# A two-helix minibinder on a helical homeodomain-type protein

## The covered surface

The binder covers a mostly helical surface of the target, with a long greasy strip edged by charged and polar side chains and a loop at one end. The target is a Homeodomain phBC6A51-type domain-containing protein from Clostridia. Structures and binding effects alike are computed here; none has been measured.

Target sequence: MARKRVFTEDLIAAFLEYDKISDIMRATGLSRNTVTRYRDDPQFQDILNQRRVQIIRRSVQKMQQSLTDCVNVLNRIINNDDISPQIRVNAIQIMMSQCKSWTETADLAERVEALERQSKEE

Starting binder sequence: MDLEEAIRLLEDQIAYLEQAIREAEGLIAMMKRSPGSPRSEKLTKALEKAVRKLKESVAGLQKLISELREEERRRRR

Modelled complex:
């Protein structure tokens, strides 16, 4: 038998995008029996889960960077004497709300890291 | 930094946050289509909560922009 990669990127993408077997069949051109075999393959499910975790990690990183950038802009507004005191107070309140958002994304980042470590150990 | 520059910077940040929100919402939809383990469902809920917090941030920034535009109009009269 010719050696080849068991799970192609196109196959993985189809399972990430679609839930119904018929949709996956249409996207890949594979038979129902073949799609079902991949779906029930524990190694394939592990690969799918690793990809889901990677996609989530990237999303969390983007959220964290966006929140950091917002805090920097808010600081510039807060320290601008040409902006009215009431607007600067409102900017401070928004910055405190950003701290709550950071806490949620940090908790999410830790959950993602734990999943990545668990996958690697198995 | 003048008021127009502050507004522009805030609009840029809103655009970045909205992009992150759209990406996270797409990911949430994908995860819900593939019901999984209890760990996957907890992760989905955590992601939904993070999205709600980002939307609150966007609303706050939009209100701040509105206040800056009102101040800008007052200065031009």
């Amino acid at each position: 038998m010719a050696r080849k990669r068991v799970f192609t990127e196109d196959l993985i993408a189809a399972f990430l995008e679609y839930d119904k077997i018929s949709d996956i069949m249409r996207a890949t051109g594979l038979s129902r029996n073949t799609v079902t075999r991949y779906r029930d393959d524990p190694q394939f499910q592990d690969i799918l889960n690793q990809r889901r975790v990677q996609i989530i990690r990237r999303s969390v990183q983007k959220m964290q960077q966006s929140l950091t950038d917002c805090v920097n802009v808010l600081n510039r507004i807060i320290n601008n004497d040409d902006i009215s005191p009431q607007i600067r107070v409102n900017a401070i309140q928004i910055m405190m709300s950003q701290c709550k958002s950071w806490t949620e994304t940090a908790d999410l980042a830790e959950r993602v890291e734990a999943l990545e470590r668990q996958s690697k150990e198995e | 930094m003048d008021l127009e520059e502050a507004i522009r910077l805030l609009e840029d940040q809103i655009a970045y946050l909205e992009q992150a929100i759209r990406e996270a919402e797409g990911l949430i939809a994908m995860m819900k289509r593939s019901p999984g383990s209890p760990r996957s469902e907890k992760l989905t809920k955590a992601l939904e909560k993070a999205v709600r917090k980002l939307k609150e941030s966007v609303a706050g920034l939009q209100k701040l922009i509105s206040e800056l535009r009102e101040e800008e109009r007052r200065r031009r009269r």

The binder is a 77-residue minibinder with two helices. In the starting model, helix 1 runs along target residues Val73, Cys70, Ser66 and Lys62 towards Ile55 and Ile56. Helix 2 follows Leu115, Leu108 and Glu104 towards Ile94 and Ile87. Each step below applies its mutations together to the running best, the best design so far.

## The Arg76 end and the helix 2 flank

Step 1 combines methionine 1 to glutamate, glutamate 67 to tryptophan and arginine 75 to valine. Against the running best, predicted binding shows a large advantage to the running best, which stays unchanged. Before the change, the binder's Met1 lies against target Arg76 and Ile77, Glu67 hydrogen-bonds to Asn90, and the Arg75 side chain bonds to the backbone of Asp82. The variant's complex is not modelled reliably, so its new contacts are unknown. One likely factor is that valine's side chain cannot replace arginine's hydrogen bond.

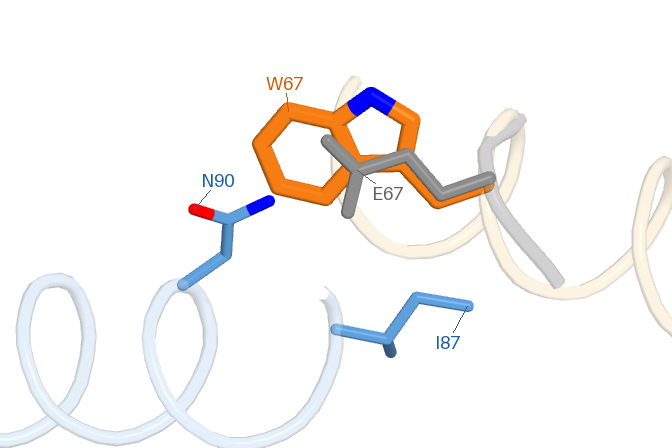
Glutamate 67 to tryptophan, with the old side chain in gray, the new one in orange and target residues Ile87 and Asn90 in blue. Only one of the repeated predictions is pictured each time, with dashes for its possible hydrogen bonds; some don't hold up in repeat predictions, and the text doesn't count them.

Step 2 pairs leucine 43 to valine with leucine 64 to tryptophan, both in helix 2. On this prediction, the pair would make binding weaker, and the running best is kept. Leu43 sits against target Ile56 and Leu115, and Leu64 against Ala91 and Ile94. The variant again lacks a dependable modelled pose. Size may matter here: valine fills less space than leucine, while tryptophan needs much more.

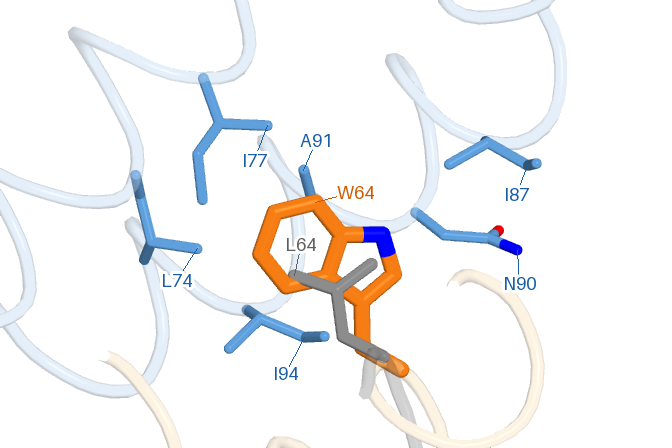
Leucine 64 to tryptophan, shown with target residues Leu74, Ile77, Ile87, Asn90, Ala91 and Ile94.

Step 3 joins leucine 9 to lysine, in helix 1, with arginine 75 to glutamine, near the end of helix 2. The likely effect is that binding gets much weaker, by prediction, so neither mutation is carried forward. Leu9 rests on target Val73, and Arg75 again holds the backbone of Asp82. No trustworthy pose shows what replaces these contacts. A charged lysine is probably a poor match for the hydrophobic Val73.

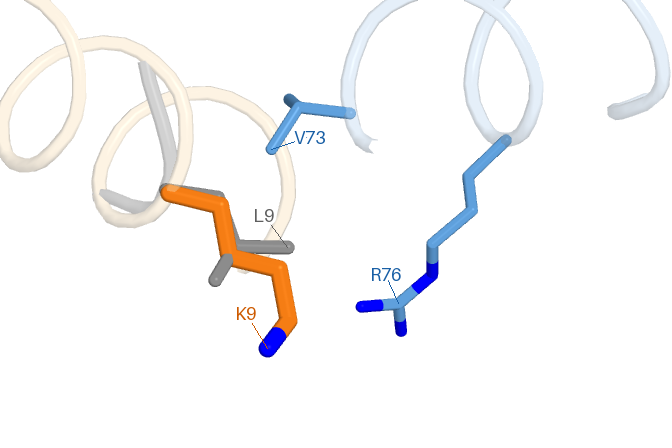
Leucine 9 to lysine, with the variant laid onto the earlier design's pose beside target residues Val73 and Arg76.

## The Ser66 and Cys70 patch

Step 4 brings together leucine 17 to histidine, in helix 1, and arginine 39 to methionine, at the start of helix 2. Applied to this binder, the pair is predicted to be strongly beneficial for binding the target, and it becomes the running best. Leu17 touches target Ser66 and Cys70; His17 keeps both contacts and adds a hydrogen bond to Ser66. Residue 39 rests on Leu115 before and after. The polar histidine plausibly suits Ser66 better than leucine does, though the step does not separate the two mutations.

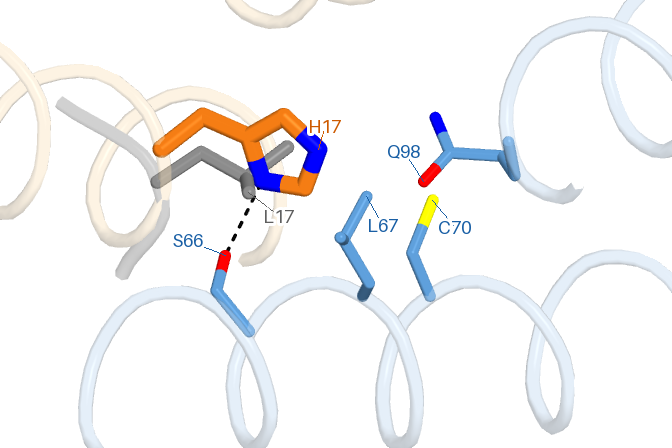
Leucine 17 to histidine, shown with target residues Ser66, Leu67, Cys70 and Gln98.

Step 5 changes glutamine 13 to valine and alanine 20 to asparagine, both in helix 1. Adding them to the binder should make binding tighter, according to the prediction, and the new design is carried forward. Val13 keeps Gln13's contacts with target Asp69, Cys70 and Val73 but loses its side-chain hydrogen bond to the Cys70 backbone. Asn20 still touches Met63, and now also bonds to the Lys62 backbone and to Ser66. Those bonds, which alanine's side chain cannot make, may outweigh the lost one; the credit remains shared.

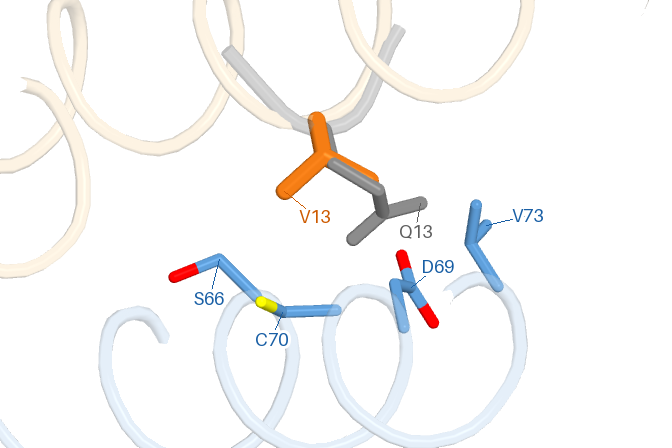
Glutamine 13 to valine, shown with target residues Ser66, Asp69, Cys70 and Val73.

## Along helix 1, from Arg76 to Ile55

Step 6 introduces glutamate 5 to aspartate, leucine 27 to lysine and leucine 68 to arginine. Against the running best, the modelled comparison gives a large advantage to the running best, which is retained. Glu5 forms a salt bridge with target Arg76, Leu27 lies on Ile55 and Ile56, and Leu68, in helix 2, meets Ile87. The variant's pose is too uncertain to read. Placing positive charges against these isoleucines is a likely cost, but the step cannot apportion the loss.

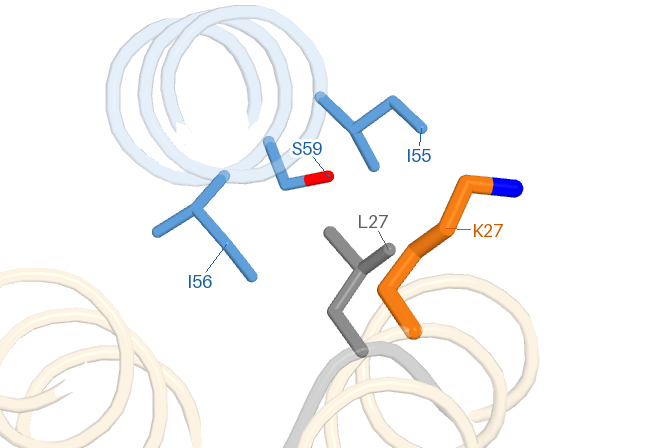
Leucine 27 to lysine, shown with target residues Ile55, Ile56 and Ser59.

Step 7 mutates valine 13 to tyrosine and histidine 17 to tyrosine. On this prediction, the two tyrosines would make binding much weaker, and the design from step 5 remains the running best. Tyr13 loses Val13's contact with target Cys70 while keeping those with Asp69 and Val73. Tyr17 exchanges the hydrogen bond to Ser66 for one to Gln98, and touches more of the target than His17 did. The listed contacts alone do not explain so large a loss; the bulk of two added aromatic rings may be hard to accommodate.

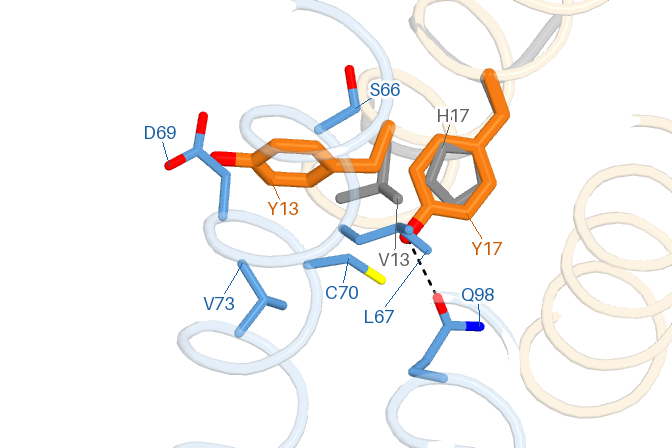
Histidine 17 to tyrosine and valine 13 to tyrosine, shown with target residues Ser66, Leu67, Asp69, Cys70, Val73 and Gln98.

Step 8 couples tyrosine 16 to arginine with lysine 42 to arginine. The likely effect is that binding gets neither stronger nor weaker, by computation, and the running best is left as it was. Tyr16, in helix 1, rests on target Gln65 and Ser66; Arg16 instead forms a salt bridge with Asp69. In helix 2, Lys42 has no stable contact with the target, and Arg42 only grazes Arg111. The new charge pairing at Asp69 may roughly offset the lost tyrosine contacts.

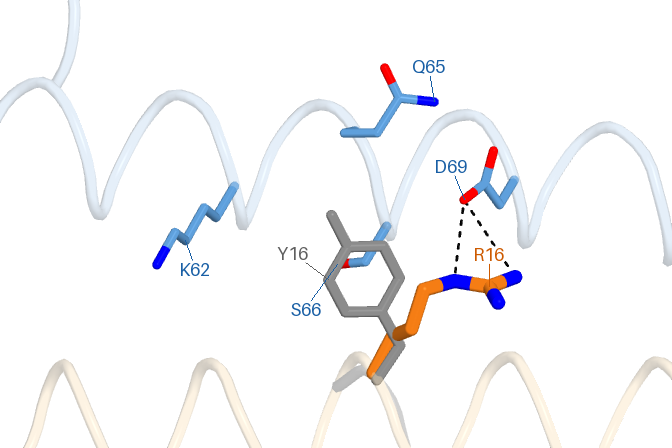
Tyrosine 16 to arginine, shown with target residues Lys62, Gln65, Ser66 and Asp69.

## Ile94 and Ile56

Step 9 applies glycine 60 to isoleucine and glutamate 71 to valine, both in helix 2. Applied to this binder, the pair is predicted to be detrimental to binding the target, and it is set aside. Gly60 only skims target Ile94, whereas Ile60 sits firmly against it. Val71, however, has a fainter contact with Ile87 than Glu71 had, and the binder's Leu64 loses Ala91. Valine's shorter side chain may account for the weaker reach to Ile87, but the share of each mutation is unknown.

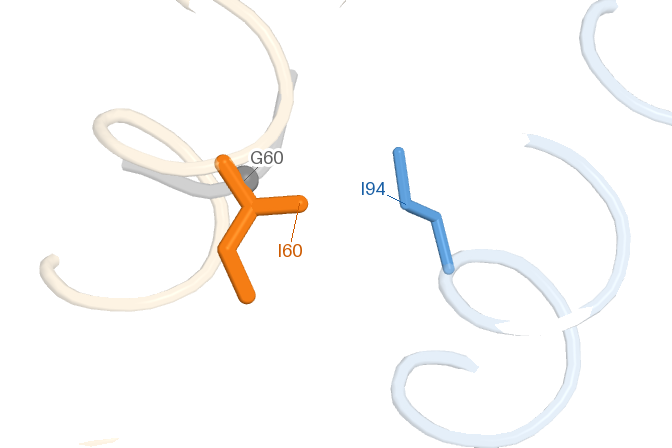
Glycine 60 to isoleucine, shown with target residue Ile94.

Step 10 tests methionine 31 to leucine, in helix 1, with glutamate 56 to lysine, in helix 2. Adding them should make predicted binding no different, so the running best stands. Residue 31 lies against target Ile56 in both versions, a reasonable result for two hydrophobic side chains of similar size. Residue 56 has no lasting contact with the target as either glutamate or lysine.

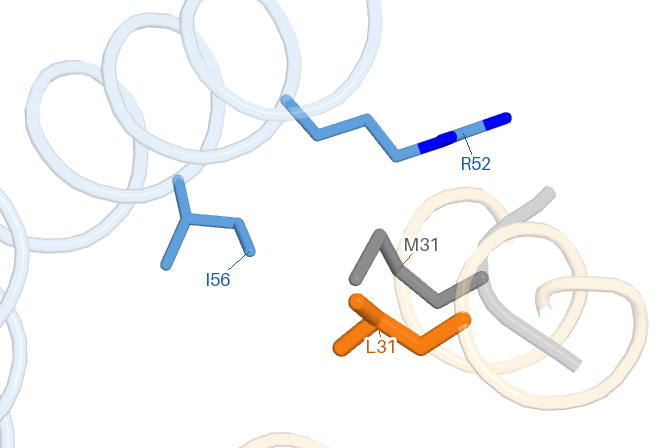
Methionine 31 to leucine, shown with target residues Arg52 and Ile56.

## Asp69, Ile87 and Ile83

Step 11 returns to tyrosine 16 to arginine, now with leucine 68 to isoleucine. Against the running best, predicted binding is a tie, and the running best is unchanged. Arg16 again trades contacts with target Gln65 and Ser66 for a salt bridge with Asp69. In helix 2, Ile68 keeps Leu68's place against Ile87, although neighboring Glu67 loses its contact there. Leucine and isoleucine are both hydrophobic and equal in size, which fits the small effect.

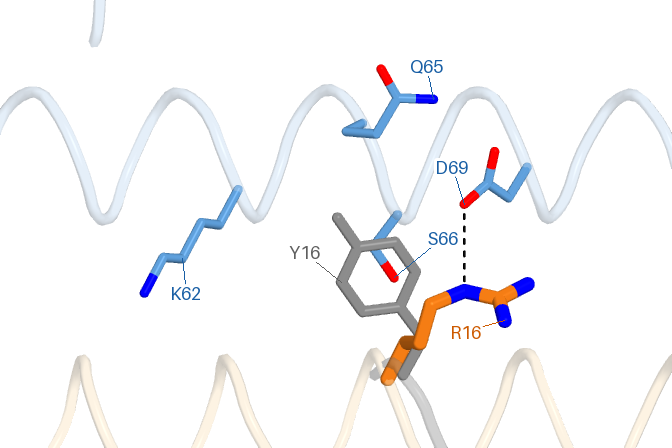
Tyrosine 16 to arginine, shown with target residues Lys62, Gln65, Ser66 and Asp69.

Step 12 alters leucine 3 to phenylalanine and histidine 17 to serine, both in helix 1. On this prediction, the pair would make binding much weaker, and neither mutation is adopted. Phe3 makes a fuller contact with target Ile83 than Leu3 does. Ser17 loses the hydrogen bond to Ser66 and the contact with Leu67, merely brushing Ser66 and Cys70. Serine is probably too short to do histidine's work, though phenylalanine 3 could also contribute to the loss.

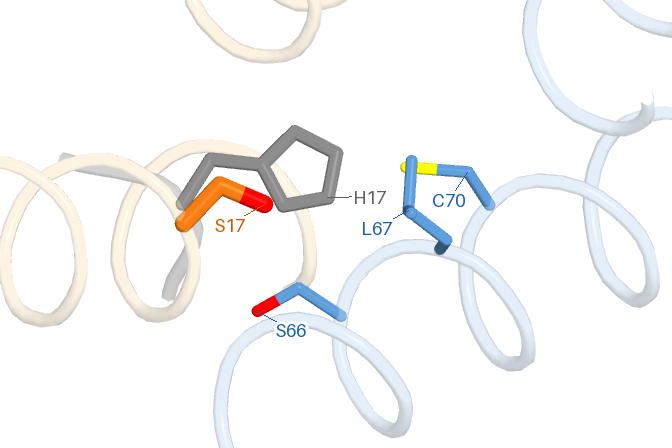
Histidine 17 to serine, shown with target residues Ser66, Leu67 and Cys70.

## Ser101, Leu108 and Val73

Step 13 places lysine 53 to glutamine, leucine 68 to glutamine and glutamate 71 to tyrosine in helix 2. The likely effect is that binding gets much weaker, by prediction, and the running best is kept. Gln53 has a looser contact with target Ser101 than Lys53 had, Gln68 still meets Ile87, and Tyr71 loses Glu71's hold on Ile87. At the far end, Met1 loses Ile77 and its backbone hydrogen bond to Asn80. Polar glutamine may suit Ile87 less well than leucine, but the three effects cannot be separated.

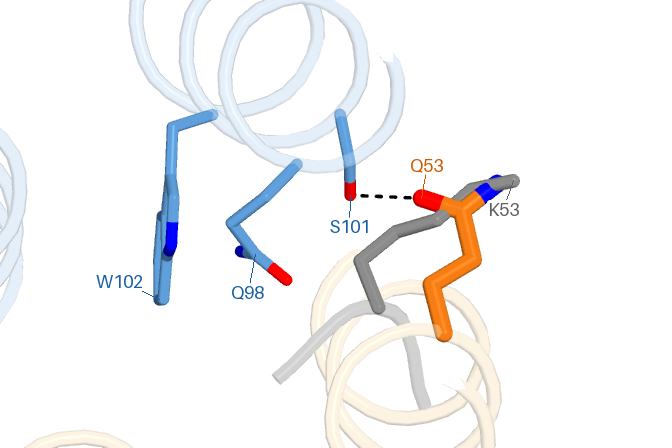
Lysine 53 to glutamine, shown with target residues Gln98, Ser101 and Trp102.

Step 14 substitutes leucine 10 to tryptophan, in helix 1, and leucine 47 to isoleucine, in helix 2. Applied to this binder, the pair is predicted to be strongly detrimental to binding the target, so the running best does not move. Trp10 keeps target Val73 and Ile77 and adds Arg76, while Ile47 settles against Leu108. Yet Met1 loses its contacts with Arg76 and Ile77 and its backbone bond to Asn80. Tryptophan's bulk may crowd Met1 out of this region.

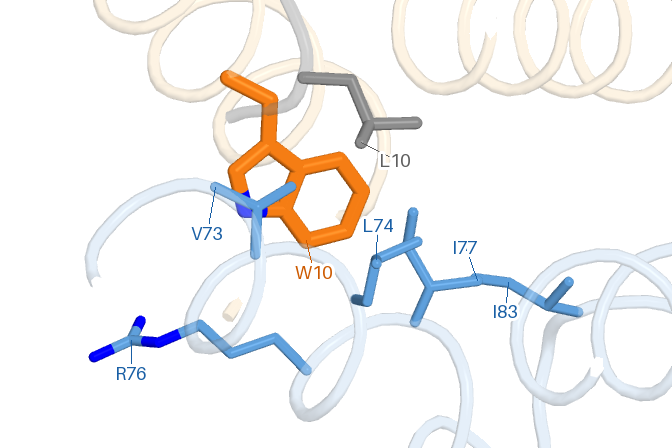
Leucine 10 to tryptophan, shown with target residues Val73, Leu74, Arg76, Ile77 and Ile83.

## Cys70, Asp69 and Leu115

Step 15 sets valine 13 to serine, tyrosine 16 to arginine and methionine 39 to alanine. Adding the three should make binding tighter, on the computed ranking, and this design becomes the running best. Ser13 touches only target Cys70, Arg16 lightly meets Ser66 and Asp69, and Ala39 just reaches Leu115. Elsewhere, His17 gains a hydrogen bond to Gln98, while Asn20 loses its bond to Ser66. The mutated positions make less contact than before, so the contacts do not clearly explain the gain.

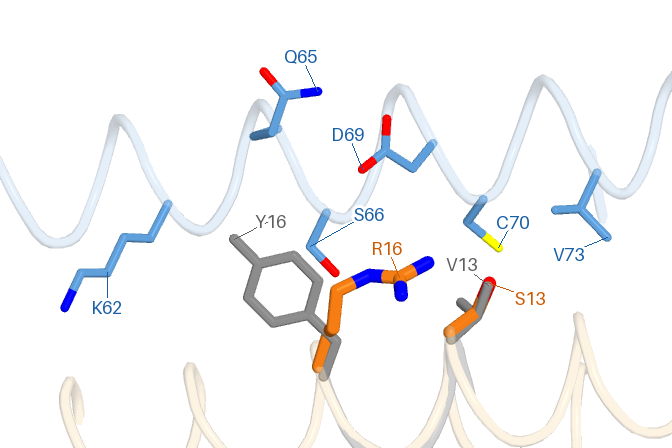
Valine 13 to serine and tyrosine 16 to arginine, shown with target residues Lys62, Gln65, Ser66, Asp69, Cys70 and Val73.

Step 16 switches serine 13 to aspartate and alanine 39 to histidine. Against the running best, predicted binding is a tie, and the design from step 15 is retained. Asp13 keeps the contact with target Cys70, and His39 rests more fully on Leu115 and also on Gln118. Arg16 now forms a salt bridge with Asp69. These additions bring no predicted gain, perhaps because Asp13 puts a second negative charge near Asp69.

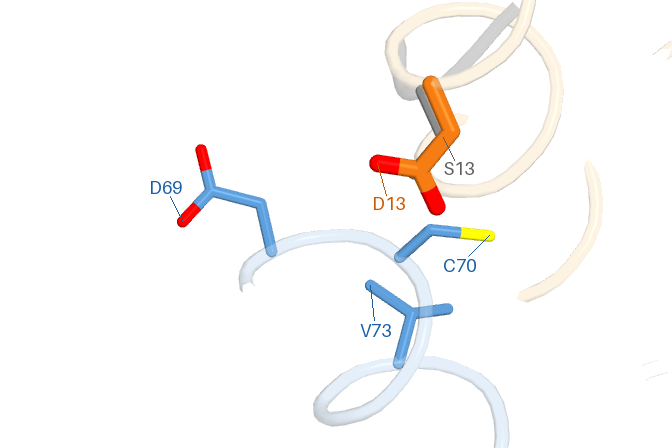
Serine 13 to aspartate, shown with target residues Asp69, Cys70 and Val73.

## Arg76 and Ile87

Step 17 replaces glutamate 5 with tyrosine (glutamate 5 to tyrosine) and glutamate 71 with proline (glutamate 71 to proline). On this prediction, the pair would make binding much weaker, and the running best is preserved. Glu5 holds target Arg76 through a salt bridge; Tyr5 only grazes it. Pro71 has no stable contact where Glu71 met Ile87, and Leu3 and Glu67 lose Ile83 and Asn90. Tyrosine's lack of a negative charge is a plausible part of the loss.

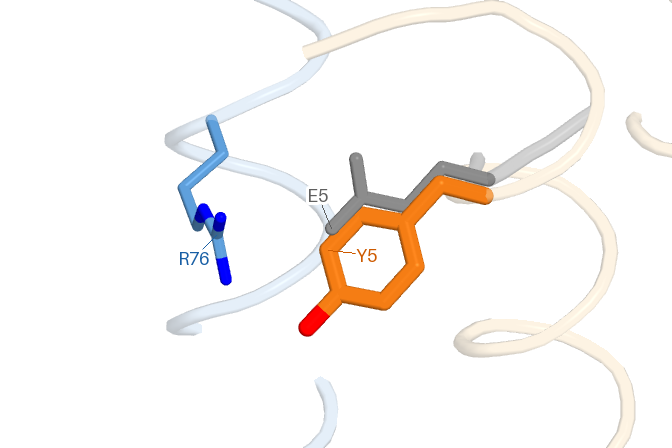
Glutamate 5 to tyrosine, shown with target residue Arg76.

## The complete interface

The overall best design is the one from step 15, with a large predicted advantage over the starting binder. It carries serine 13, arginine 16, histidine 17, asparagine 20 and alanine 39.

Final binder sequence: MDLEEAIRLLEDSIARHEQNIREAEGLIAMMKRSPGSPASEKLTKALEKAVRKLKESVAGLQKLISELREEERRRRR

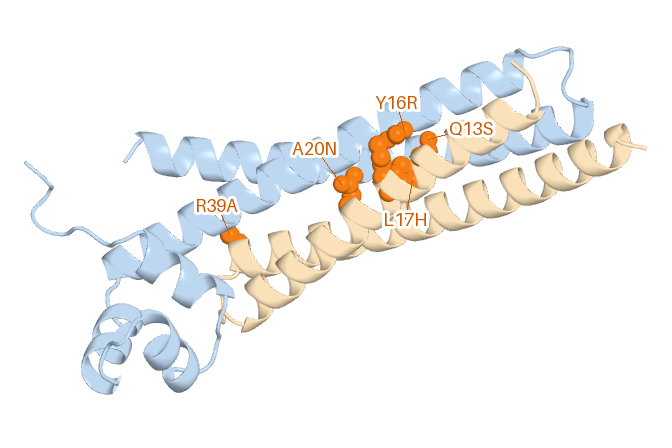
The whole final complex, with the target in pale blue, the binder in pale orange and the side chains that differ from the start as orange spheres.

## What this target wants from a binder

The predictions favor a hydrophobic core flanked by well-placed polar and charged groups. Because every step combines mutations, these lessons describe patterns rather than isolated effects.

Along the greasy strip, the favored side chains are leucines at binder positions 9 and 10 against target Val73, 27 against Ile55 and Ile56, 43 against Ile56 and Leu108, and 64 against Ala91 and Ile94. Lysine at 9 or 27, and tryptophan at 10 or 64, appear only in losing combinations. Position 68 accepts leucine or isoleucine beside Ile87, while arginine and glutamine there accompany large losses. Position 31 accepts methionine or leucine.

At the Ser66 patch, histidine 17 is favored: leucine, tyrosine and serine all belong to the weaker side of their comparisons. Asparagine 20 adds hydrogen bonds nearby. Position 13 seems to want a modest side chain: serine is in the best design, aspartate ties with it, and tyrosine comes with a large loss. Arginine 16 is tolerated, but two ties give no sign that it strengthens binding by itself. Position 39 is permissive.

At the ends, the predictions favor keeping glutamate 5 for Arg76, arginine 75 for the Asp82 backbone and glutamate 71 beside Ile87. Every replacement tried at these positions sits in a losing combination. The main things to avoid are charge against the hydrophobic strip, oversized aromatic rings in its close contacts, and loss of the polar anchors at its edges.